# Editing a nanobody against an AlpA family protein

The target is an AlpA family phage regulatory protein from Alteromonadaceae.

Target sequence: MTDVTILRLPEVLLKSGSKRSTLWQHIKAGLFVPPIKLGGRSSGFIKHEVDAIIAAHAVGMDDKEVKDLVVKLVEKRKESASKLLQELVA

Starting nanobody, numbered sequentially along the chain: EVQLQASGGGFVQPGGSLRLSCAASGYDLSDLSMGWFRQAPGKEREFVSAIGTALVSVTYYADSVKGRFTISRDNSKNTVYLQMNSLRAEDTATYYCAPGYYFLRNRNADDYDYWGQGTQVTVSS

Predicted structure:
């Protein structure tokens, strides 16, 4: 996907149905994806990552499986950036 | 702003049926997992049923309603339904719908924040 949709915290709280404190606890526990910095004091969430976590819970993934998914999603952020840089310098 | 509206309640005799609807304006419900909760007077809000997103429409039920209630979605109408059959007096409650992603593991209403208006279901002879 060449387009990345960014969600701000209010929409993420709606999609998860969660209180802010609950979402924060899940992020700290590795059960939800962390936000990304958008510049200045701004941050947001990547929509396809949020949707993936929601789907994982809907199909009954346990906490270990969800934590593994979060790790993979975060690593994919770094991998995509690294791949682009390699193409530019090659 | 997203507004969730539960409707379809009413008076019904034991053994009867009702279908509740949960609709939203301003947001595509196909992206949400949705749950039904109910609250009888003097009791805490309790989990009834949940359905996953449109792409992953797995359903879950509280033991007390399993086999009698069916949750479904109609994405063309942006609506989630709760078909309630074989109704009993103990099903009398205000029914609420809410988004949430963790209903399989966390059925505690206190951990969810986005509640629409409820609809009253009264089962009485």
């Amino acid at each position: 996907m060449t387009d990345v949709t960014i969600l701000r915290l209010p929409e993420v709280l709606l999609k998860s149905g969660s209180k802010r404190s609950t979402l924060w606890q899940h992020i700290k526990a590795g059960l939800f994806v962390p936000p990304i910095k958008l510049g200045g004091r701004s941050s947001g969430f990547i929509k396809h990552e949020v949707d993936a976590i929601i789907a994982a819970h809907a199909v009954g993934m346990d906490d270990k499986e969800v934590k593994d998914l979060v790790v993979k999603l975060v690593e994919k952020r770094k991998e995509s950036a690294s791949k682009l840089l390699q193409e530019l310098v090659a | 702003e997203v507004q969730l509206q539960a409707s379809g309640g009413g008076f019904v005799q034991p053994g009867g049926s009702l279908r509740l609807s949960c609709a939203a304006s301003g947001y595509d419900l196909s992206d949400l997992s949705m749950g039904w909760f109910r609250q009888a007077p003097g009791k805490e809000r309790e989990f009834v049923s949940a359905i996953g997103t449109a792409l992953v429409s797995v359903t879950y039920y509280a033991d007390s309603v399993k086999g009698r209630f069916t949750i479904s979605r109609d994405n063309s109408k942006n609506t989630v339904y709760l078909q309630m059959n074989s109704l009993r007096a103990e099903d009398t409650a205000t029914y609420y719908c809410a988004p949430g992603y963790y209903f399989l593991r966390n059925r505690n209403a206190d951990d969810y924040d986005y509640w629409g208006q409820g609809t009253q279901v009264t089962v009485s002879s």

Every structure and binding effect here, however plausible, is computed rather than measured.

1. Does p.Leu32Tyr retain, exceed or fall short of the starting design's binding? It is predicted to fall short. The binder's Leu32, in CDR1, rests against target Lys15, and with tyrosine the complex has no reliable pose. The larger ring may fit poorly there.

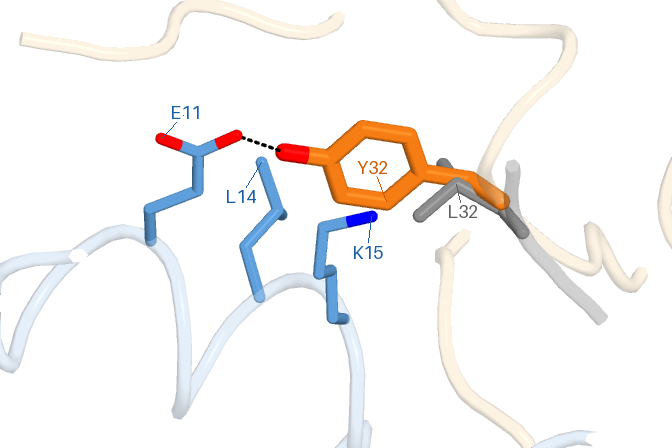
p.Leu32Tyr near target Glu11, Leu14 and Lys15, with the old side chain gray, the new one orange and target residues blue. Each close-up shows one of several predicted models, with close polar atoms joined by dashes; the description keeps to bonds found in a majority of the models.

2. Is binding preserved, improved or reduced by p.Pro99Gly/p.Tyr112Phe? Reduced, in the prediction. In the binder's CDR3, Pro99 grazes target Leu14, Ser16 and Gly17, while Tyr112 packs against Gly17. The variant's placement is uncertain. Glycine could loosen the loop, but the lost tyrosine hydroxyl may also matter.

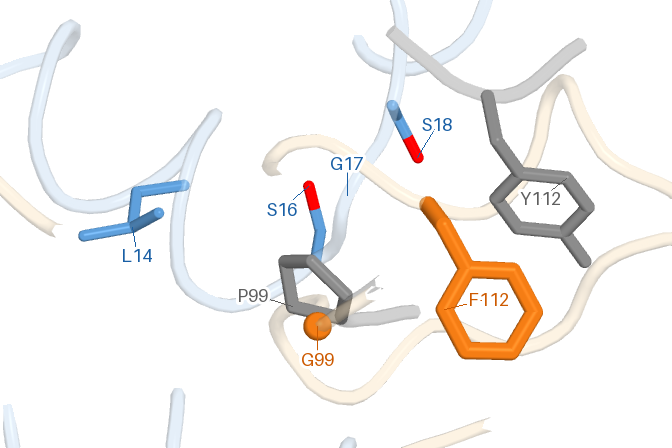
p.Pro99Gly/p.Tyr112Phe laid onto the earlier pose, near target Leu14, Ser16 and Gly17.

3. Does p.Gly100Glu/p.Asp111His help or hurt? It is expected to hurt. Both CDR3 positions skim the target loop around Gly17, and the variant cannot be placed with confidence. Glutamate may crowd the space glycine leaves, while histidine removes a negative charge near target Lys19.

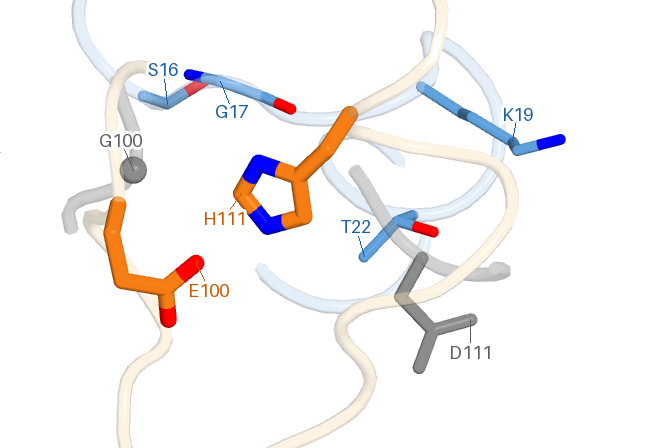
p.Gly100Glu/p.Asp111His laid onto the earlier pose, near target Gly17 and Lys19.

4. Would p.Tyr101Val/p.Leu104Thr bind more tightly or more loosely than the current lead? Neither; modelled binding is about the same. The binder's Tyr101 hydrogen-bonds to target Ser16 and His26 and packs among Phe32, Ile53, Ile54 and His57, while its Leu104 brushes His57 and Gly60. Neither replacement keeps a steady contact. Binder Asp31 gains a salt bridge to target Lys15, but the contacts hardly explain why so much loss is tolerated. The starting design stays the lead.

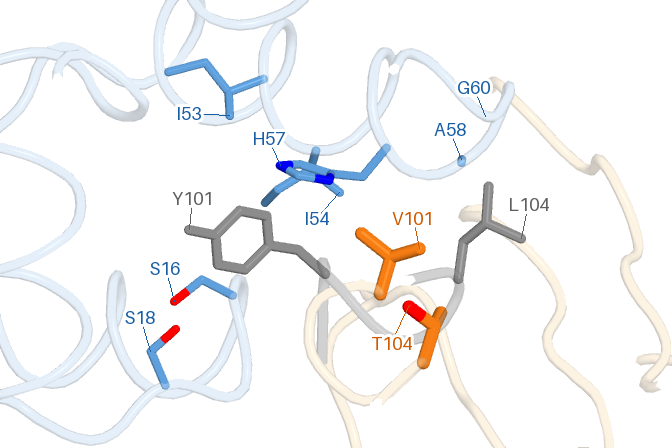
p.Tyr101Val/p.Leu104Thr near target Ser16, Ile53, Ile54 and His57.

5. Does p.Ser33Val/p.Arg105Pro match, beat or trail the current lead? It trails in predicted binding. Binder Ser33 only grazes target Ile54, but Arg105 in CDR3 bonds to the backbone of target Met61 and forms a salt bridge with Asp63. No dependable pose emerges. Proline can make neither bond and may bend the loop, though valine could share the blame.

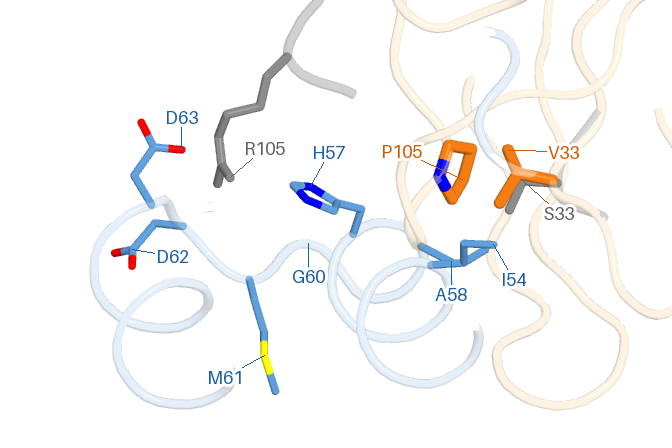
p.Ser33Val/p.Arg105Pro laid onto the earlier pose, near target Ile54, Met61 and Asp63.

6. What happens to binding after p.Tyr27Val/p.Asp31Phe? It is predicted to drop. In CDR1, Tyr27 hydrogen-bonds to target Glu11 and lies against Leu14, while Asp31 pairs with target Lys47. The variant's pose is unresolved, plausibly because two nonpolar side chains now face charged partners.

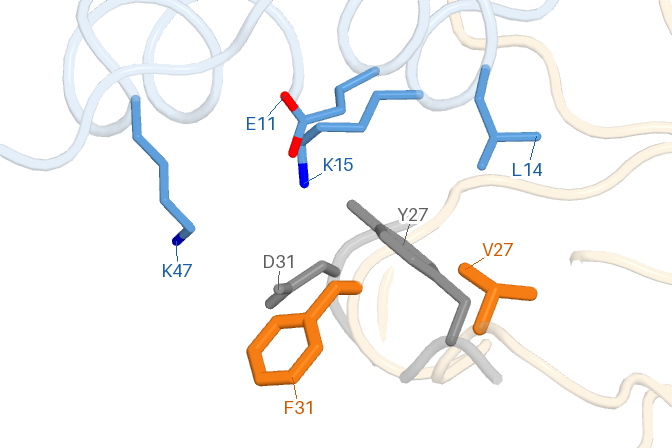
p.Tyr27Val/p.Asp31Phe near target Glu11, Leu14, Lys15 and Lys47.

7. Is p.Arg105Ile/p.Tyr114Ser a help or a hindrance? A hindrance, by the prediction, and no clear pose remains. Isoleucine cannot supply the binder's charge pairing with target Asp63, and serine is much smaller than the tyrosine covering target Leu13, Leu14 and Gly17. The two effects cannot be separated here.

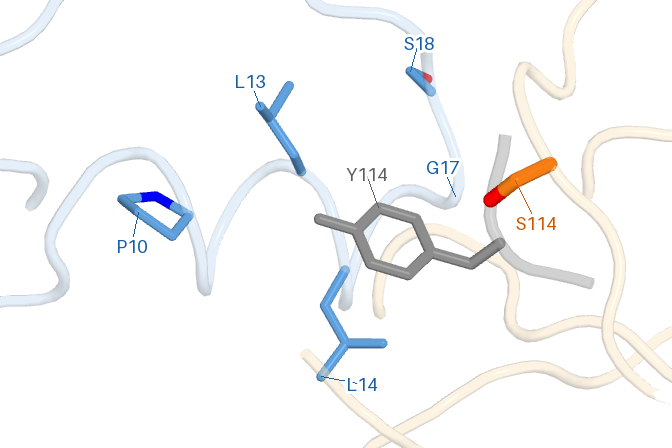
p.Tyr114Ser laid onto the earlier pose, near target Leu13, Leu14 and Gly17.

8. Does p.Tyr114Glu tighten or loosen binding? Neither, as modelled, so the lead is unchanged. Glutamate makes no lasting contact where tyrosine covered target Leu13, Leu14 and Gly17. Elsewhere, binder Leu32 reaches Leu14 and Tyr101 gains a backbone bond to target Lys15, while Asp113 loses its hold on the target's Gly17 and Lys19. The ring at 114 appears dispensable.

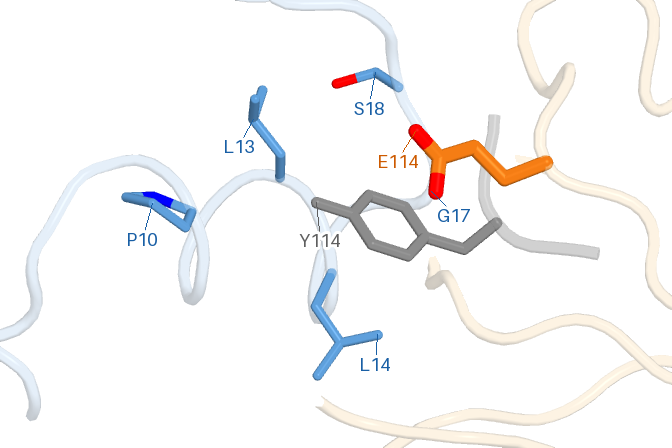
p.Tyr114Glu near target Leu13, Leu14 and Gly17.

9. Does p.Tyr27Phe/p.Tyr102Pro keep up with the current lead, surpass it or fall behind? It falls behind in the prediction, without a trustworthy pose. Phenylalanine lacks the hydroxyl that binder Tyr27 offers target Glu11. Proline removes the CDR3 ring lying against target His26 and His57 and constrains the backbone. Either change could be responsible.

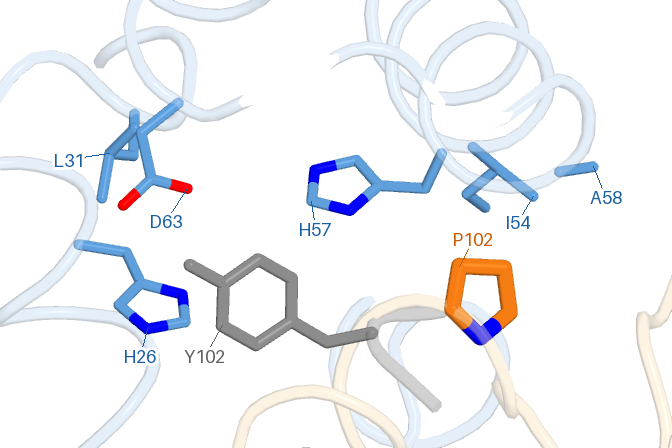
p.Tyr102Pro near target His26 and His57.

10. Is binding maintained, raised or lowered by p.Pro99Tyr? Computed binding is lowered, and the variant finds no convincing placement. Since the binder's Pro99 makes only glancing contact around target Leu14 and Gly17, its value may lie in shaping CDR3.

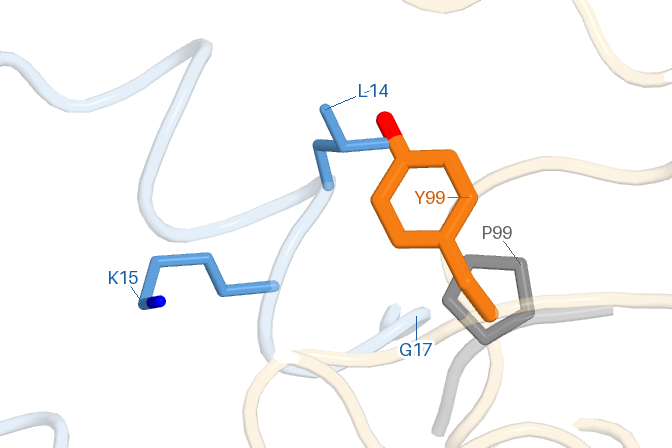
p.Pro99Tyr laid onto the earlier pose, near target Leu14, Lys15 and Gly17.

11. Does p.Asp31Glu help or hurt? It is predicted to help. The binder's Asp31 has a backbone hydrogen bond to target Lys15 and a salt bridge to Lys47. Glutamate keeps both and adds a salt bridge to Lys15. Its extra methylene probably lets it reach both lysines, outweighing the like charge of nearby target Asp51. Binder Leu32 also gains packing on target Leu14, and Tyr102 a hydrogen bond to His26. This becomes the current lead.

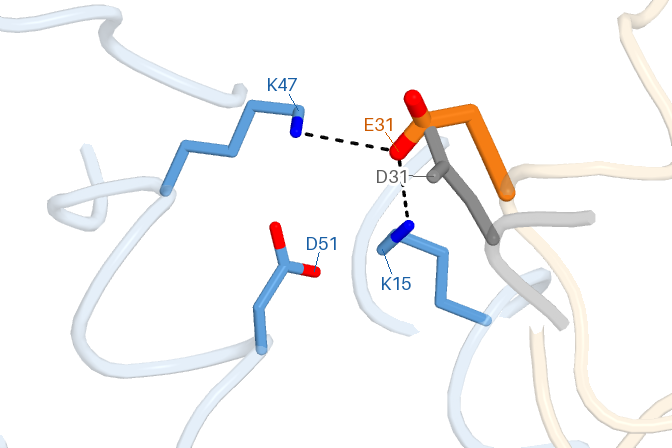
p.Asp31Glu near target Lys15, Lys47 and Asp51.

12. Would p.Glu31Gln/p.Leu32Pro bind more tightly or more loosely than the current lead? Far more loosely, the prediction says, with no credible pose. Glutamine keeps the length of binder Glu31 but lacks the charge that pairs with target Lys15 and Lys47. Proline may also distort CDR1 where leucine meets target Leu14 and Lys15.

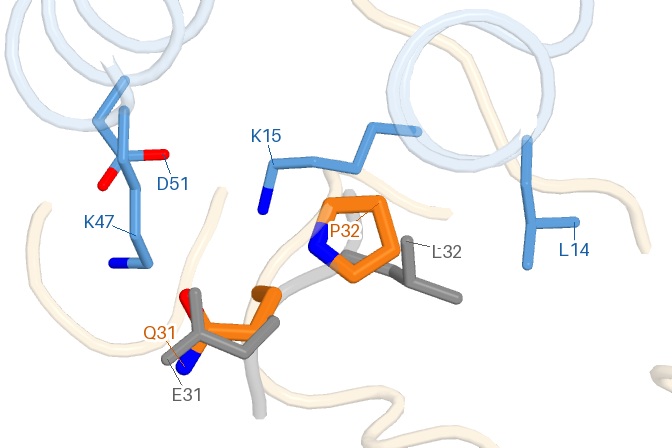
p.Glu31Gln/p.Leu32Pro near target Leu14, Lys15 and Lys47.

13. Does p.Gly100Lys/p.Asp113Leu retain, exceed or fall short of the current lead's binding? It is expected to fall far short. Binder Gly100 skims target Lys15, Ser16 and Gly17, and Asp113 leans on target Lys19. The variant's position is indeterminate. As in round 3, a long side chain at 100 may not fit, though neither round tests that alone.

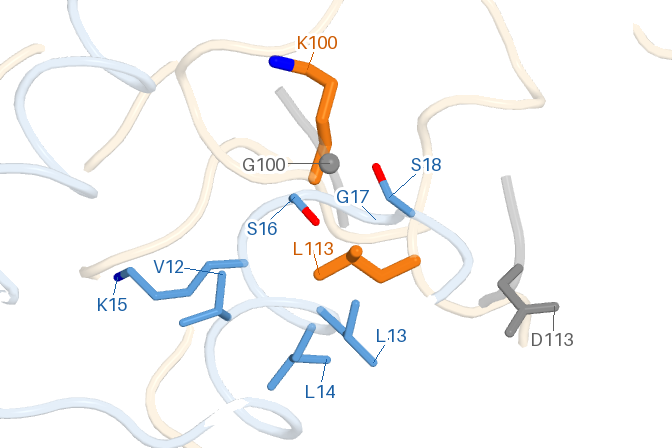
p.Gly100Lys/p.Asp113Leu laid onto the earlier pose, near target Lys15, Ser16 and Gly17.

14. Is binding preserved, improved or reduced by p.Pro99Arg/p.Asp110Leu? Greatly reduced, as computed, and the pose is uncertain. Binder Pro99 lightly touches target Leu14 and Gly17, and Asp110 just reaches target Lys19. Such faint contacts explain little, but another setback on replacing Pro99 fits a role in loop shape.

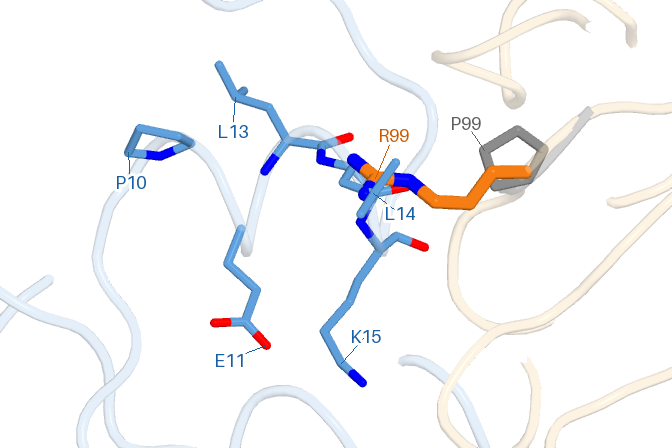
p.Pro99Arg laid onto the earlier pose, near target Leu13, Leu14 and Lys15.

15. Does p.Leu104Phe/p.Tyr114Leu help or hurt? It helps predicted binding. The binder's Phe104 packs against target His57 and Ala58, as leucine does in the lead, perhaps with a broader face. Leu114 keeps only target Leu14 among tyrosine's partners. Binder Val58 now meets target Ala58, and Asp111 gains a backbone bond to target Lys19, although Arg105 loses its salt bridge. Neither edit can take sole credit, and both carry forward.

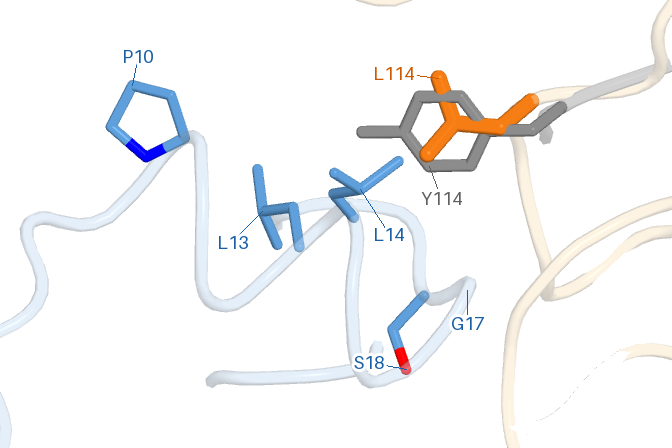
p.Tyr114Leu near target Leu13, Leu14 and Gly17.

16. Does p.Tyr112Asn/p.Asp113Tyr make binding tighter or looser? Tighter, in the prediction. Binder Tyr112 lies against target Gly17, Ser18 and Thr22, whereas asparagine only brushes Gly17. At 113, tyrosine packs on Gly17, replacing aspartate's backbone bond there and its contact with Lys19. A ring may sit well over glycine's exposed backbone. Binder Arg105 regains its salt bridge to target Asp63, while Asp111 loses its bond to Lys19. These trades do not clearly explain the gain, but both edits are kept.

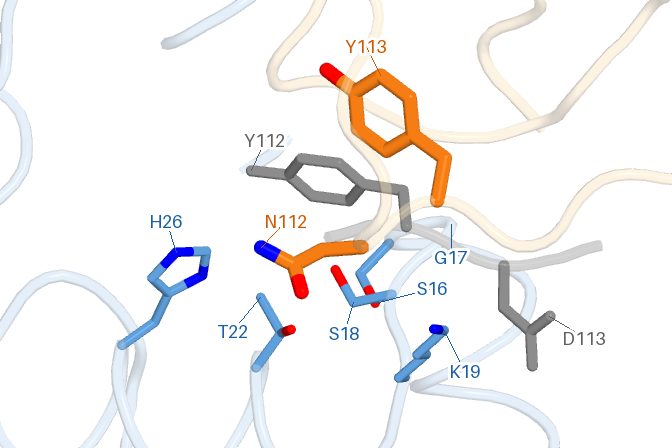
p.Tyr112Asn/p.Asp113Tyr near target Gly17, Ser18, Lys19 and Thr22.

The best design carries p.Asp31Glu/p.Leu104Phe/p.Tyr112Asn/p.Asp113Tyr/p.Tyr114Leu. It is predicted to bind far better than the start, with moderate confidence in the modelled interface.

Final sequence: EVQLQASGGGFVQPGGSLRLSCAASGYDLSELSMGWFRQAPGKEREFVSAIGTALVSVTYYADSVKGRFTISRDNSKNTVYLQMNSLRAEDTATYYCAPGYYFFRNRNADDNYLWGQGTQVTVSS

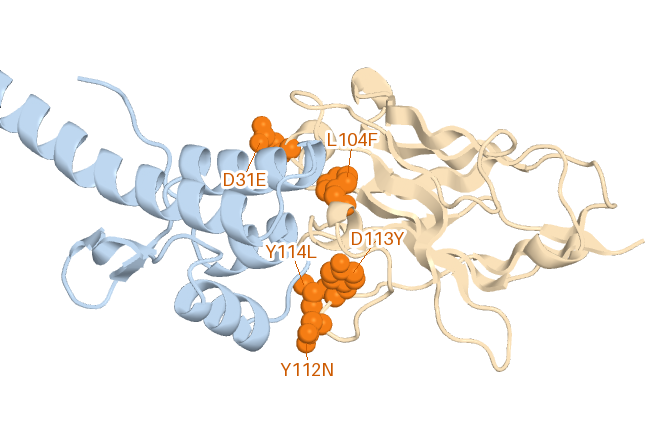
The final complex, with the target pale blue, the binder pale orange and side chains that differ from the start as orange spheres.

What does this target want from a binder? The predictions most clearly favor a long acidic side chain at binder position 31, reaching target Lys15 and Lys47. Around it, the best design keeps Tyr27 bonded to target Glu11, and Val2 and Leu32 against target Leu14.

Across the target's helices, the favored design uses aromatic rings: binder Tyr101 against Ile53, Ile54 and His57, Tyr102 at His26, and Phe104 over His57 and Ala58. Binder Val58 and Tyr60 also meet target Ala58, Arg105 supplies a positive charge for target Asp63, and Tyr113 covers target Gly17. Not every contact is essential, since variants lacking Tyr101 or Tyr114 hold about level.

The predictions discourage replacing binder Pro99 or putting tyrosine at 32. On the weaker evidence of paired edits, they also disfavor long side chains at 100, new prolines at 32, 102 or 105, and losing the hydroxyl at 27 or the charge at 31 or 105.